The surface of the target, a single-stranded DNA-binding protein, that the binder covers has three neighboring parts. One is a group of strands (Tyr38 to Asn43, Gln48 to Ala50, Ile75 to Cys77), one is the helix that follows (Lys78 to Arg86), and one is a loop around Val59 to His62. It mixes greasy and aromatic side chains with positive charges at Arg44, Lys78 and Arg86. The binder is an 86-residue minibinder made of helices and a small pair of strands. These binding calls come from structure prediction; nobody has measured them. The starting binder was given no dependable position on the target. In each round, edits were made to the reference, meaning the best design so far.

Target sequence: MSERIWNQRMLGMTFNAVDGRITIFRSTLEALGWPVYYRFLYNRQANQVAVQNCAAEDVGSHKTPKLNEGNSCEIKCKALVQMIYRDAHWNKSRTYRMEGKSIPGQKLVSFDLSTPFLVENGKALDESPTKPLCGENTSAAESSSALPIKRDSGAV

Starting binder: SEEEREEAYEFMKKEFEKLTPPTSKDIVLFWLVIASFMDYYDSFGRLFTNAERKKVLKKLLKKLKNAVIEDENGWLYIFPDKLEEQ

This is the structural model for those sequences.
Amino acid sequence: MSERIWNQRMLGMTFNAVDGRITIFRSTLEALGWPVYYRFLYNRQANQVAVQNCAAEDVGSHKTPKLNEGNSCEIKCKALVQMIYRDAHWNKSRTYRMEGKSIPGQKLVSFDLSTPFLVENGKALDESPTKPLCGENTSAAESSSALPIKRDSGAV
Amino acid sequence: SEEEREEAYEFMKKEFEKLTPPTSKDIVLFWLVIASFMDYYDSFGRLFTNAERKKVLKKLLKKLKNAVIEDENGWLYIFPDKLEEQ
């Protein structure tokens, strides 16, 4: 049992663009049934990402990294993180956390990119989800289908 | 330099403007290519000609086209280890 029983409400995932890092919380892994293999899914129209427990032979499967000292699983993938930041119109200097919803019948936890929390020093700045555009930049500047690189100087 | 980054971005944008209308997979692939290209560009620390930009872009498109697979319900399966492969 997790030392944070209230973590059943916080199936968490955190994105950090500076380090190109995705952090999957221990509670999320527990809800997935401690996957040996997982896969990462993105539905752009629904503005959601998901992590799914899968078999080694499934499309998109990856071996789940071991927990770090903070009881979370870290994935380093700069291109994936930067893509998410651009599509969600996030500020690349900020770290964002999402609360997931477990879908046990699909062995899946989904995360809504529209309602992230801002995180600083590993702690949420607000216990409530922030509005969809959580950076200092407005979403209007990033809504173009041409997807220009904004003045916030994110590479790519 | 920032001017070189802007030039590289505009070159790649023109290559993708031919998609009308772009699918969700095309847009995700465009962003993944942009992210990877800027990392690649920065690692060399020099001016790239348009011929060199095109060669790198072709390499990245080939590398990344299998990193994204779309299912019948619009879900995109993204392969993080293929994005980090050399």

### Round 1: Ser24Glu and Trp31Gly

Within the binder, the Ser24Glu and Trp31Gly change was predicted to increase its affinity for the target, and the edited design became the reference. Both positions are on the binder's second helix. With no trusted pose beforehand, there were no old contacts to compare. In the new model, Glu24 formed a salt bridge with target Arg44 and a hydrogen bond to target Gln45, while Gly31 only grazed target Met83. The opposite charges of Glu24 and Arg44 probably helped, but this round could not separate the two edits.

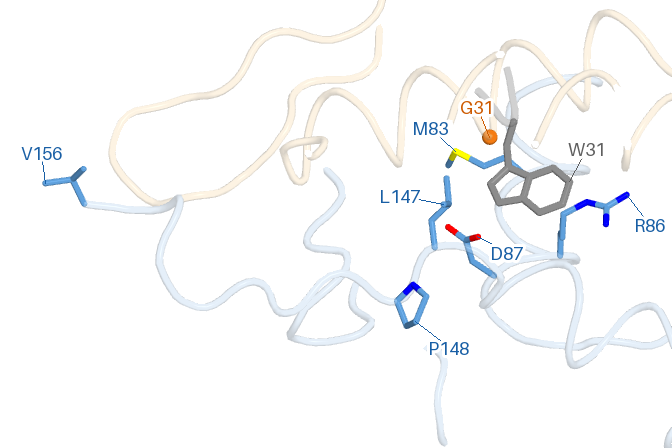
Trp31Gly on the binder's second helix, with the old side chain in gray, the new residue in orange and target residues including Met83 and Arg86 in blue. Dashes in these pictures mark polar contacts in a single prediction; the text follows the consensus of the predictions, so the two can differ.

### Round 2: Glu24Ser

With Glu24Ser, the predicted hold of the binder on the target loosened, so the reference kept Glu24. This edit reversed half of round 1 and tested it alone. Glu24 had reached both Arg44 and Gln45 on the target; with serine, the model no longer settled on a reliable pose. Serine is much shorter, which probably left it unable to make those contacts. The result tied at least part of the round 1 gain to Glu24.

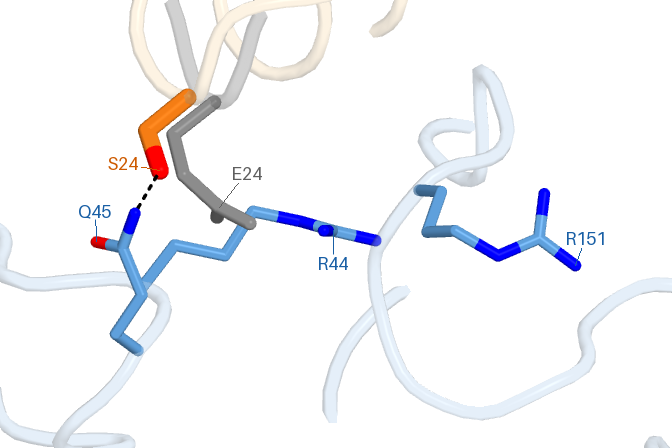
Glu24Ser, shown with target residues Arg44 and Gln45.

### Round 3: Gly31Tyr, Trp75Leu and Leu76Phe

The binder bearing Gly31Tyr, Trp75Leu and Leu76Phe was predicted to underperform the reference, which stayed unchanged. Trp75, on the binder's second strand, had lain across target Leu41, Tyr42, Asn43, Gln48, Val49 and Ala50. Its neighbor Leu76 had paired backbone to backbone with target Tyr42, and Gly31 had made only slight contact with Met83. No trustworthy pose remained afterward. Leucine is smaller than tryptophan and not aromatic, so it probably covered less of that broad patch, though the three edits were not separated.

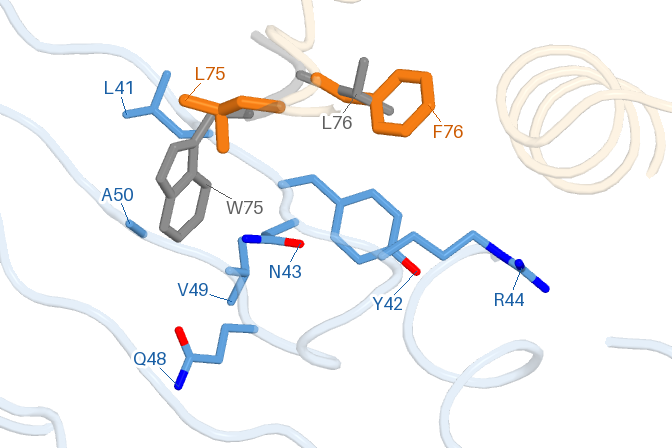
Trp75Leu and Leu76Phe on the binder's second strand, facing target residues Leu41 to Asn43 and Gln48 to Ala50.

### Round 4: Arg5Tyr and Glu17Asp

Summary for Arg5Tyr and Glu17Asp: a predicted improvement, with both edits carried into the reference. Both positions are on the binder's first helix. Arg5 had held no lasting contact, whereas Tyr5 lay against target Arg86. Position 17 touched nothing steadily before or after. Binder Tyr9 gave up its own contact with Arg86 in the new model. Replacing a positive arginine with an aromatic residue beside another arginine probably removed some repulsion, though Glu17Asp was never tested separately.

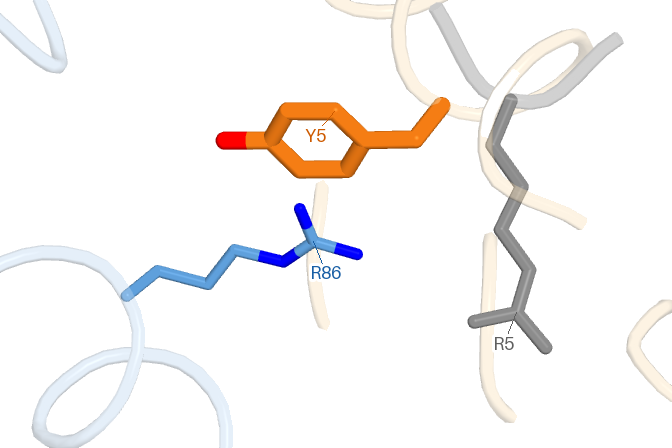
Arg5Tyr beside target Arg86, with the old binder laid onto the new pose.

### Round 5: Tyr9Phe, Lys13Leu and Ala35Arg

Within the binder, the Tyr9Phe, Lys13Leu and Ala35Arg change was predicted to decrease its affinity for the target by a large margin, and the reference stayed as it was. Tyr9, on the first helix, had rested on target Leu147, and Lys13 had no steady partner. Ala35, on the second helix, had sat against target Ala79 and Met83. The edited binder had no pose worth trusting. Arginine is far bulkier than alanine and may not have fitted against the target's helix, but the blame could not be assigned to one edit.

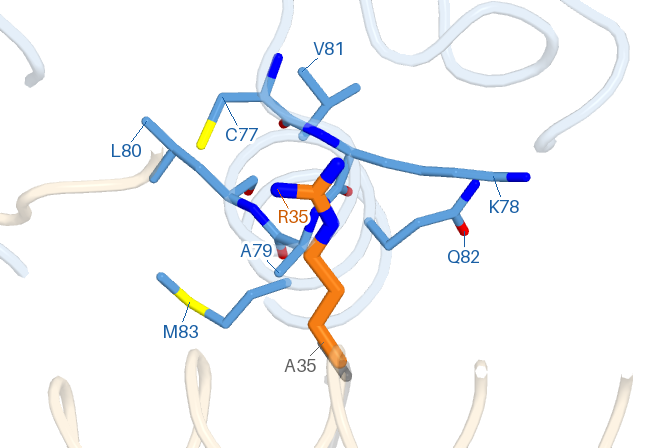
Ala35Arg near target residues Ala79 and Met83, with the variant laid onto the earlier design's pose.

### Round 6: Tyr9Phe and Leu76Thr

With Tyr9Phe and Leu76Thr, the predicted hold of the binder on the target loosened, and neither edit was kept. Tyr9 had touched target Leu147, and Leu76 had paired through its backbone with target Tyr42. The model lost its confident placement. Because Leu76's listed contact ran through the backbone, a side-chain swap did not obviously explain the loss, and the contacts did not show which edit mattered.

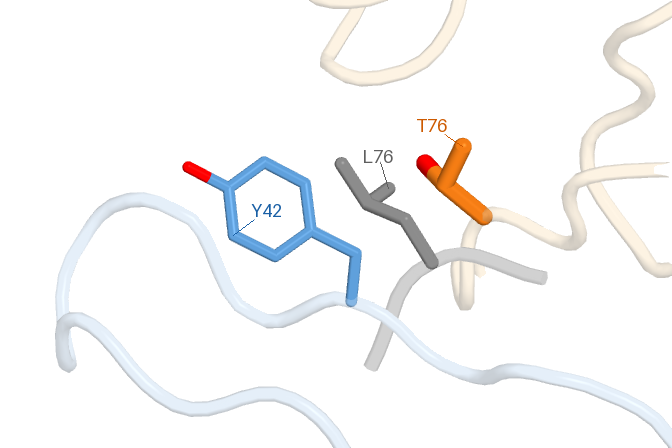
Leu76Thr on the binder's second strand, beside target Tyr42.

### Round 7: Tyr5Gln, Leu76Trp and Asp81Lys

The binder bearing Tyr5Gln, Leu76Trp and Asp81Lys was predicted to underperform the reference by a wide margin, so all three were dropped. Tyr5 had covered target Arg86, Leu76 had paired with the backbone of Tyr42, and Asp81, on the binder's last helix, had leaned on target His62. None of these contacts survived in a believable pose. Glutamine lacks tyrosine's aromatic ring, so a weaker grip on Arg86 may have contributed, with the other two edits equally open to suspicion.

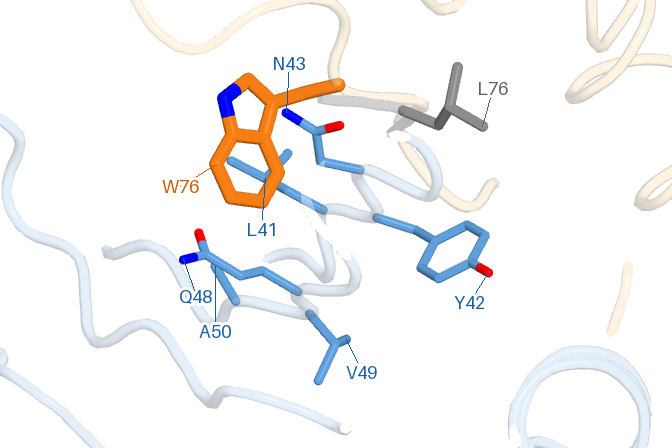
Leu76Trp, shown with target residues Leu41 to Asn43 and Gln48 to Ala50.

### Round 8: Glu24Leu and Ala35Pro

Summary for Glu24Leu and Ala35Pro: a large predicted setback, leaving the reference in place. Glu24 had hydrogen-bonded to target Gln45, and Ala35 had rested on target Ala79 and Met83. No secure pose was left. Leucine is nonpolar and cannot replace glutamate's hydrogen bond, which probably cost something. Proline also tends to disrupt a helix, so the two effects could not be told apart.

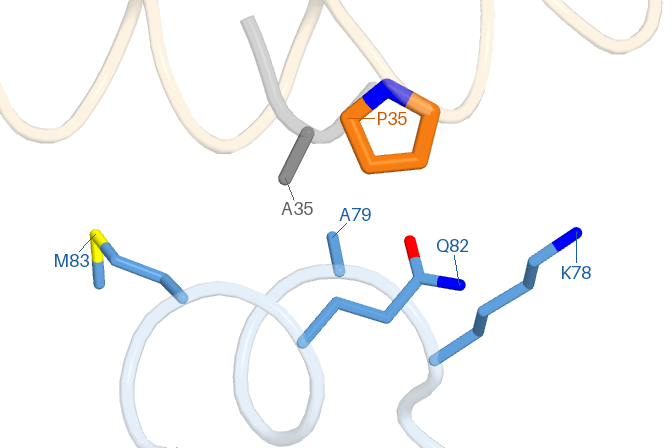
Ala35Pro on the binder's second helix, near target residues Ala79 and Met83.

### Round 9: Pro80Met

Within the binder, the Pro80Met change was predicted to increase its affinity for the target, and Met80 joined the reference. Pro80, at the last helix, had touched only target Cys77. Met80 reached Tyr38, Phe40, His62, Ile75, Cys77 and Leu80 of the target, and its backbone hydrogen-bonded to His62. Binder Ile78 also gained contact with Phe40. Methionine's longer, nonpolar side chain probably suited this largely greasy patch, and as the only edit it could be credited with the gain.

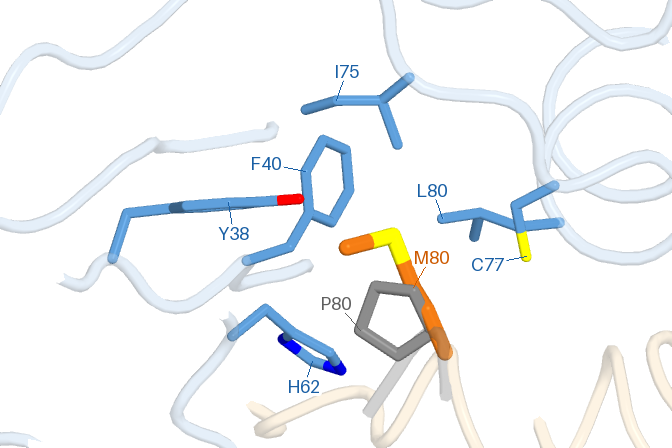
Pro80Met among target residues Tyr38, Phe40, His62, Ile75, Cys77 and Leu80.

### Round 10: Glu6Lys and Met38Phe

With Glu6Lys and Met38Phe, the predicted hold of the binder on the target loosened greatly, and the reference did not change. Glu6, on the first helix, had formed a salt bridge with target Arg86, while Met38, on the second, had no steady contact. The edited design lost its reliable pose. Lysine carries the same positive charge as Arg86, so attraction probably turned to repulsion, although Met38Phe could also have done harm.

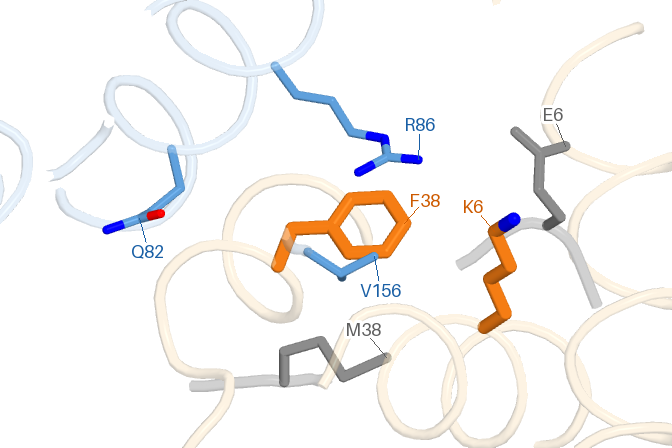
Glu6Lys and Met38Phe near target residues Gln82 and Arg86, with the variant laid onto the earlier design's pose.

### Round 11: Ala35Thr and Ile69Arg

The binder bearing Ala35Thr and Ile69Arg was predicted to perform like the reference, which was left alone. Ala35 had touched target Ala79; Thr35 kept that, added Gln82 and Met83, and hydrogen-bonded to the backbone of Ala79. On the binder's first strand, Ile69 and Arg69 each made only light contact with target Val59. Threonine is still small, which may be why it fitted here, but its extra contacts brought no clear predicted gain.

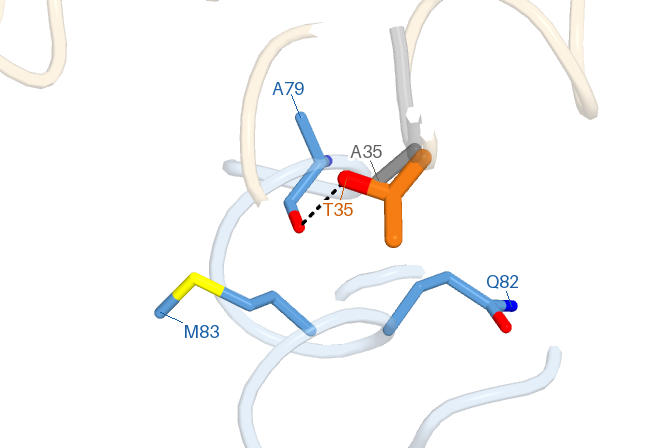
Ala35Thr beside target residues Ala79, Gln82 and Met83.

### Round 12: Leu76Glu and Phe79Val

Summary for Leu76Glu and Phe79Val: a large predicted setback, with neither edit kept. Leu76 had paired through its backbone with target Tyr42, and Phe79, in the loop after the strand, had covered target Val59 and Gly60. Afterward the model offered no firm pose. Valine is smaller than phenylalanine, but the old contacts did not settle whether that or the new charge at position 76 was to blame.

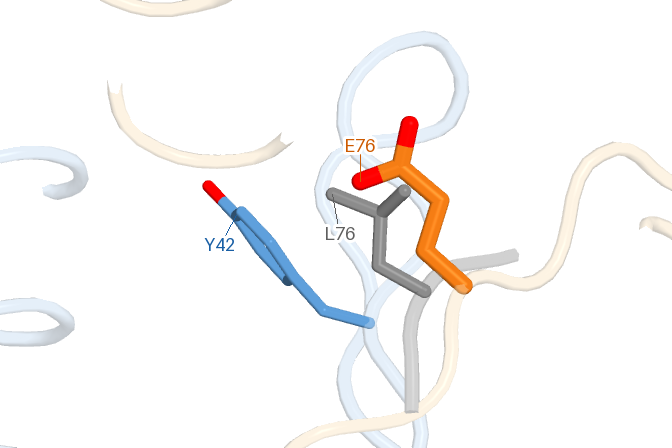
Leu76Glu beside target Tyr42.

### Round 13: Leu76Phe, Tyr77Ile and Phe79Asn

Within the binder, the Leu76Phe, Tyr77Ile and Phe79Asn change was predicted to increase its affinity for the target, and all three edits entered the reference. Phe76 kept the backbone pairing with target Tyr42, and Ile77 still covered Arg39, Leu41 and Val59. Asn79 held on to Gly60 but let go of Val59. Elsewhere, binder Tyr9 regained Arg86 and Trp75 added Ser110, while Met80 lost Phe40. These modest shifts did not clearly explain the gain or single out one edit.

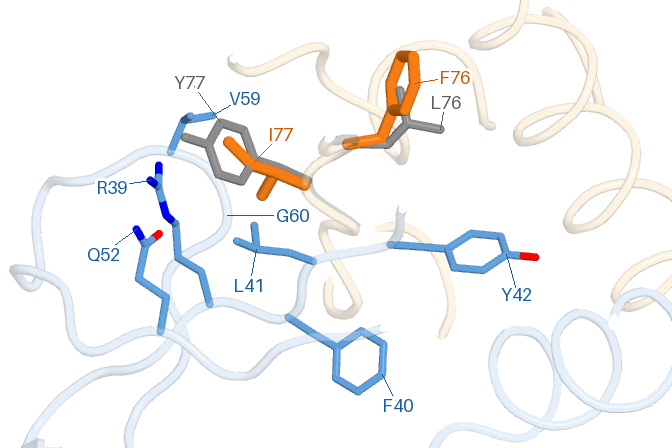
Leu76Phe and Tyr77Ile, shown with target residues Arg39, Leu41, Tyr42 and Val59.

### Round 14: Glu24Lys

With Glu24Lys, the predicted hold of the binder on the target was essentially unchanged, and the reference retained Glu24. Glu24 had bridged to target Arg44 and hydrogen-bonded to target Gln45. Lys24 lost the salt bridge but kept the hydrogen bond. Both side chains are long and polar, unlike the serine and leucine tried earlier, so reaching Gln45 may have mattered more here than the sign of the charge.

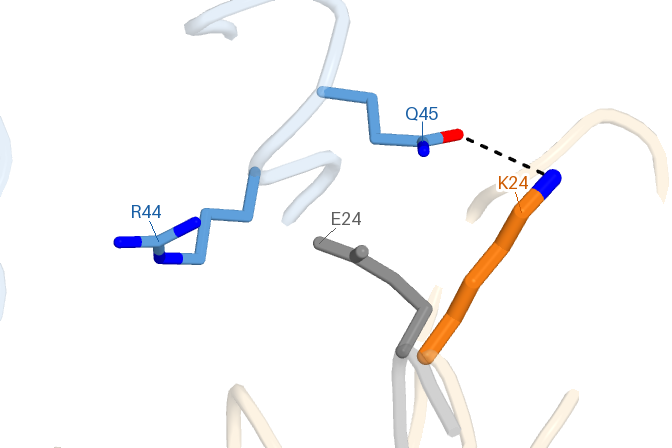
Glu24Lys beside target residues Arg44 and Gln45.

### Round 15: Phe11Val, Met80Lys and Glu84Lys

The binder bearing Phe11Val, Met80Lys and Glu84Lys was predicted to underperform the reference by a wide margin, and none of the edits was kept. Position 11 had no steady contact either way. Lys80 still touched target His62, Ile75 and Cys77, but lost Tyr38, Leu80 and the backbone hydrogen bond to His62. Glu84 had touched Cys77 and hydrogen-bonded to the backbone of Lys78; Lys84 did neither. Putting a charge where methionine had met greasy residues probably hurt, though the edits were not separated.

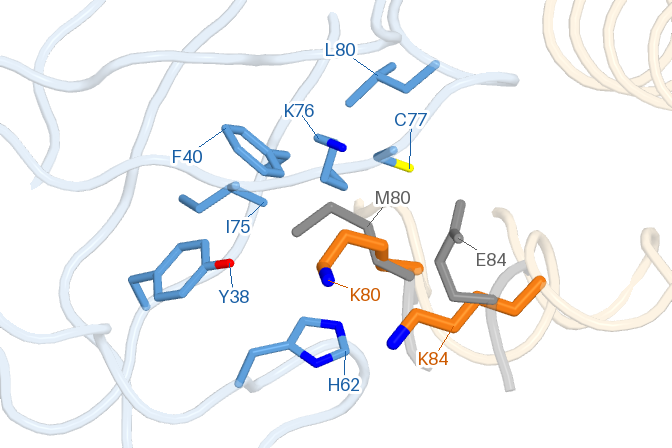
Met80Lys and Glu84Lys near target residues Tyr38, His62, Ile75, Cys77 and Leu80.

### The resulting design

The overall best was the reference set in round 13, predicted to be far better than the starting binder. It carried Arg5Tyr, Glu17Asp, Ser24Glu, Trp31Gly, Leu76Phe, Tyr77Ile, Phe79Asn and Pro80Met.

Final binder: SEEEYEEAYEFMKKEFDKLTPPTEKDIVLFGLVIASFMDYYDSFGRLFTNAERKKVLKKLLKKLKNAVIEDENGWFIINMDKLEEQ

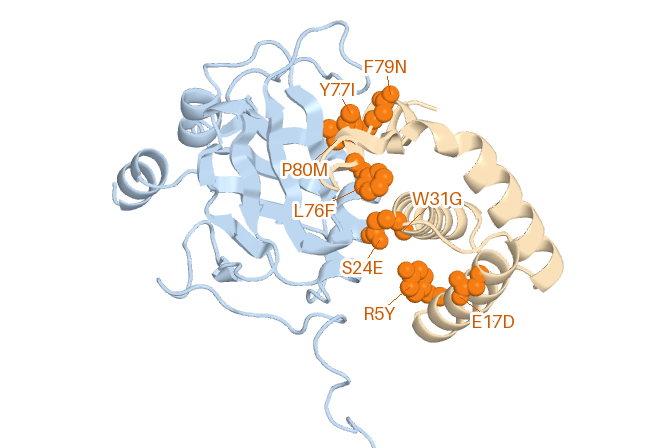
The whole modelled complex, with the target in pale blue, the binder in pale orange and the side chains that differ from the start as orange spheres.

### What this target wants from a binder

The predictions favored meeting target Arg86 with aromatic and acidic side chains: Tyr5, Glu6 and Tyr9. Lysine at 6 and glutamine at 5 appeared only in groups that did badly, as did phenylalanine at 9, so their separate costs are unknown.

At position 24, they favored a long, polar side chain that reaches Gln45. Glutamate and lysine scored alike, while serine alone was worse. Position 35, close to the target's helix, accepted small alanine or threonine; arginine and proline both came in failing groups. Nearby, Asp39 paired with Lys78.

Along the strand, Trp75 covered the widest patch and is best kept large and aromatic, though its one replacement was not tested alone. Position 76 served mainly through its backbone: phenylalanine worked in one group and failed in another, while threonine, tryptophan and glutamate appeared only in losing groups. Nonpolar residues suited 77 and 78.

The clearest single lesson was at position 80, where methionine beat proline against the greasy patch around Ile75 and Cys77. Lysine at 80 and 84 is best avoided, with the caution that the two were tried together.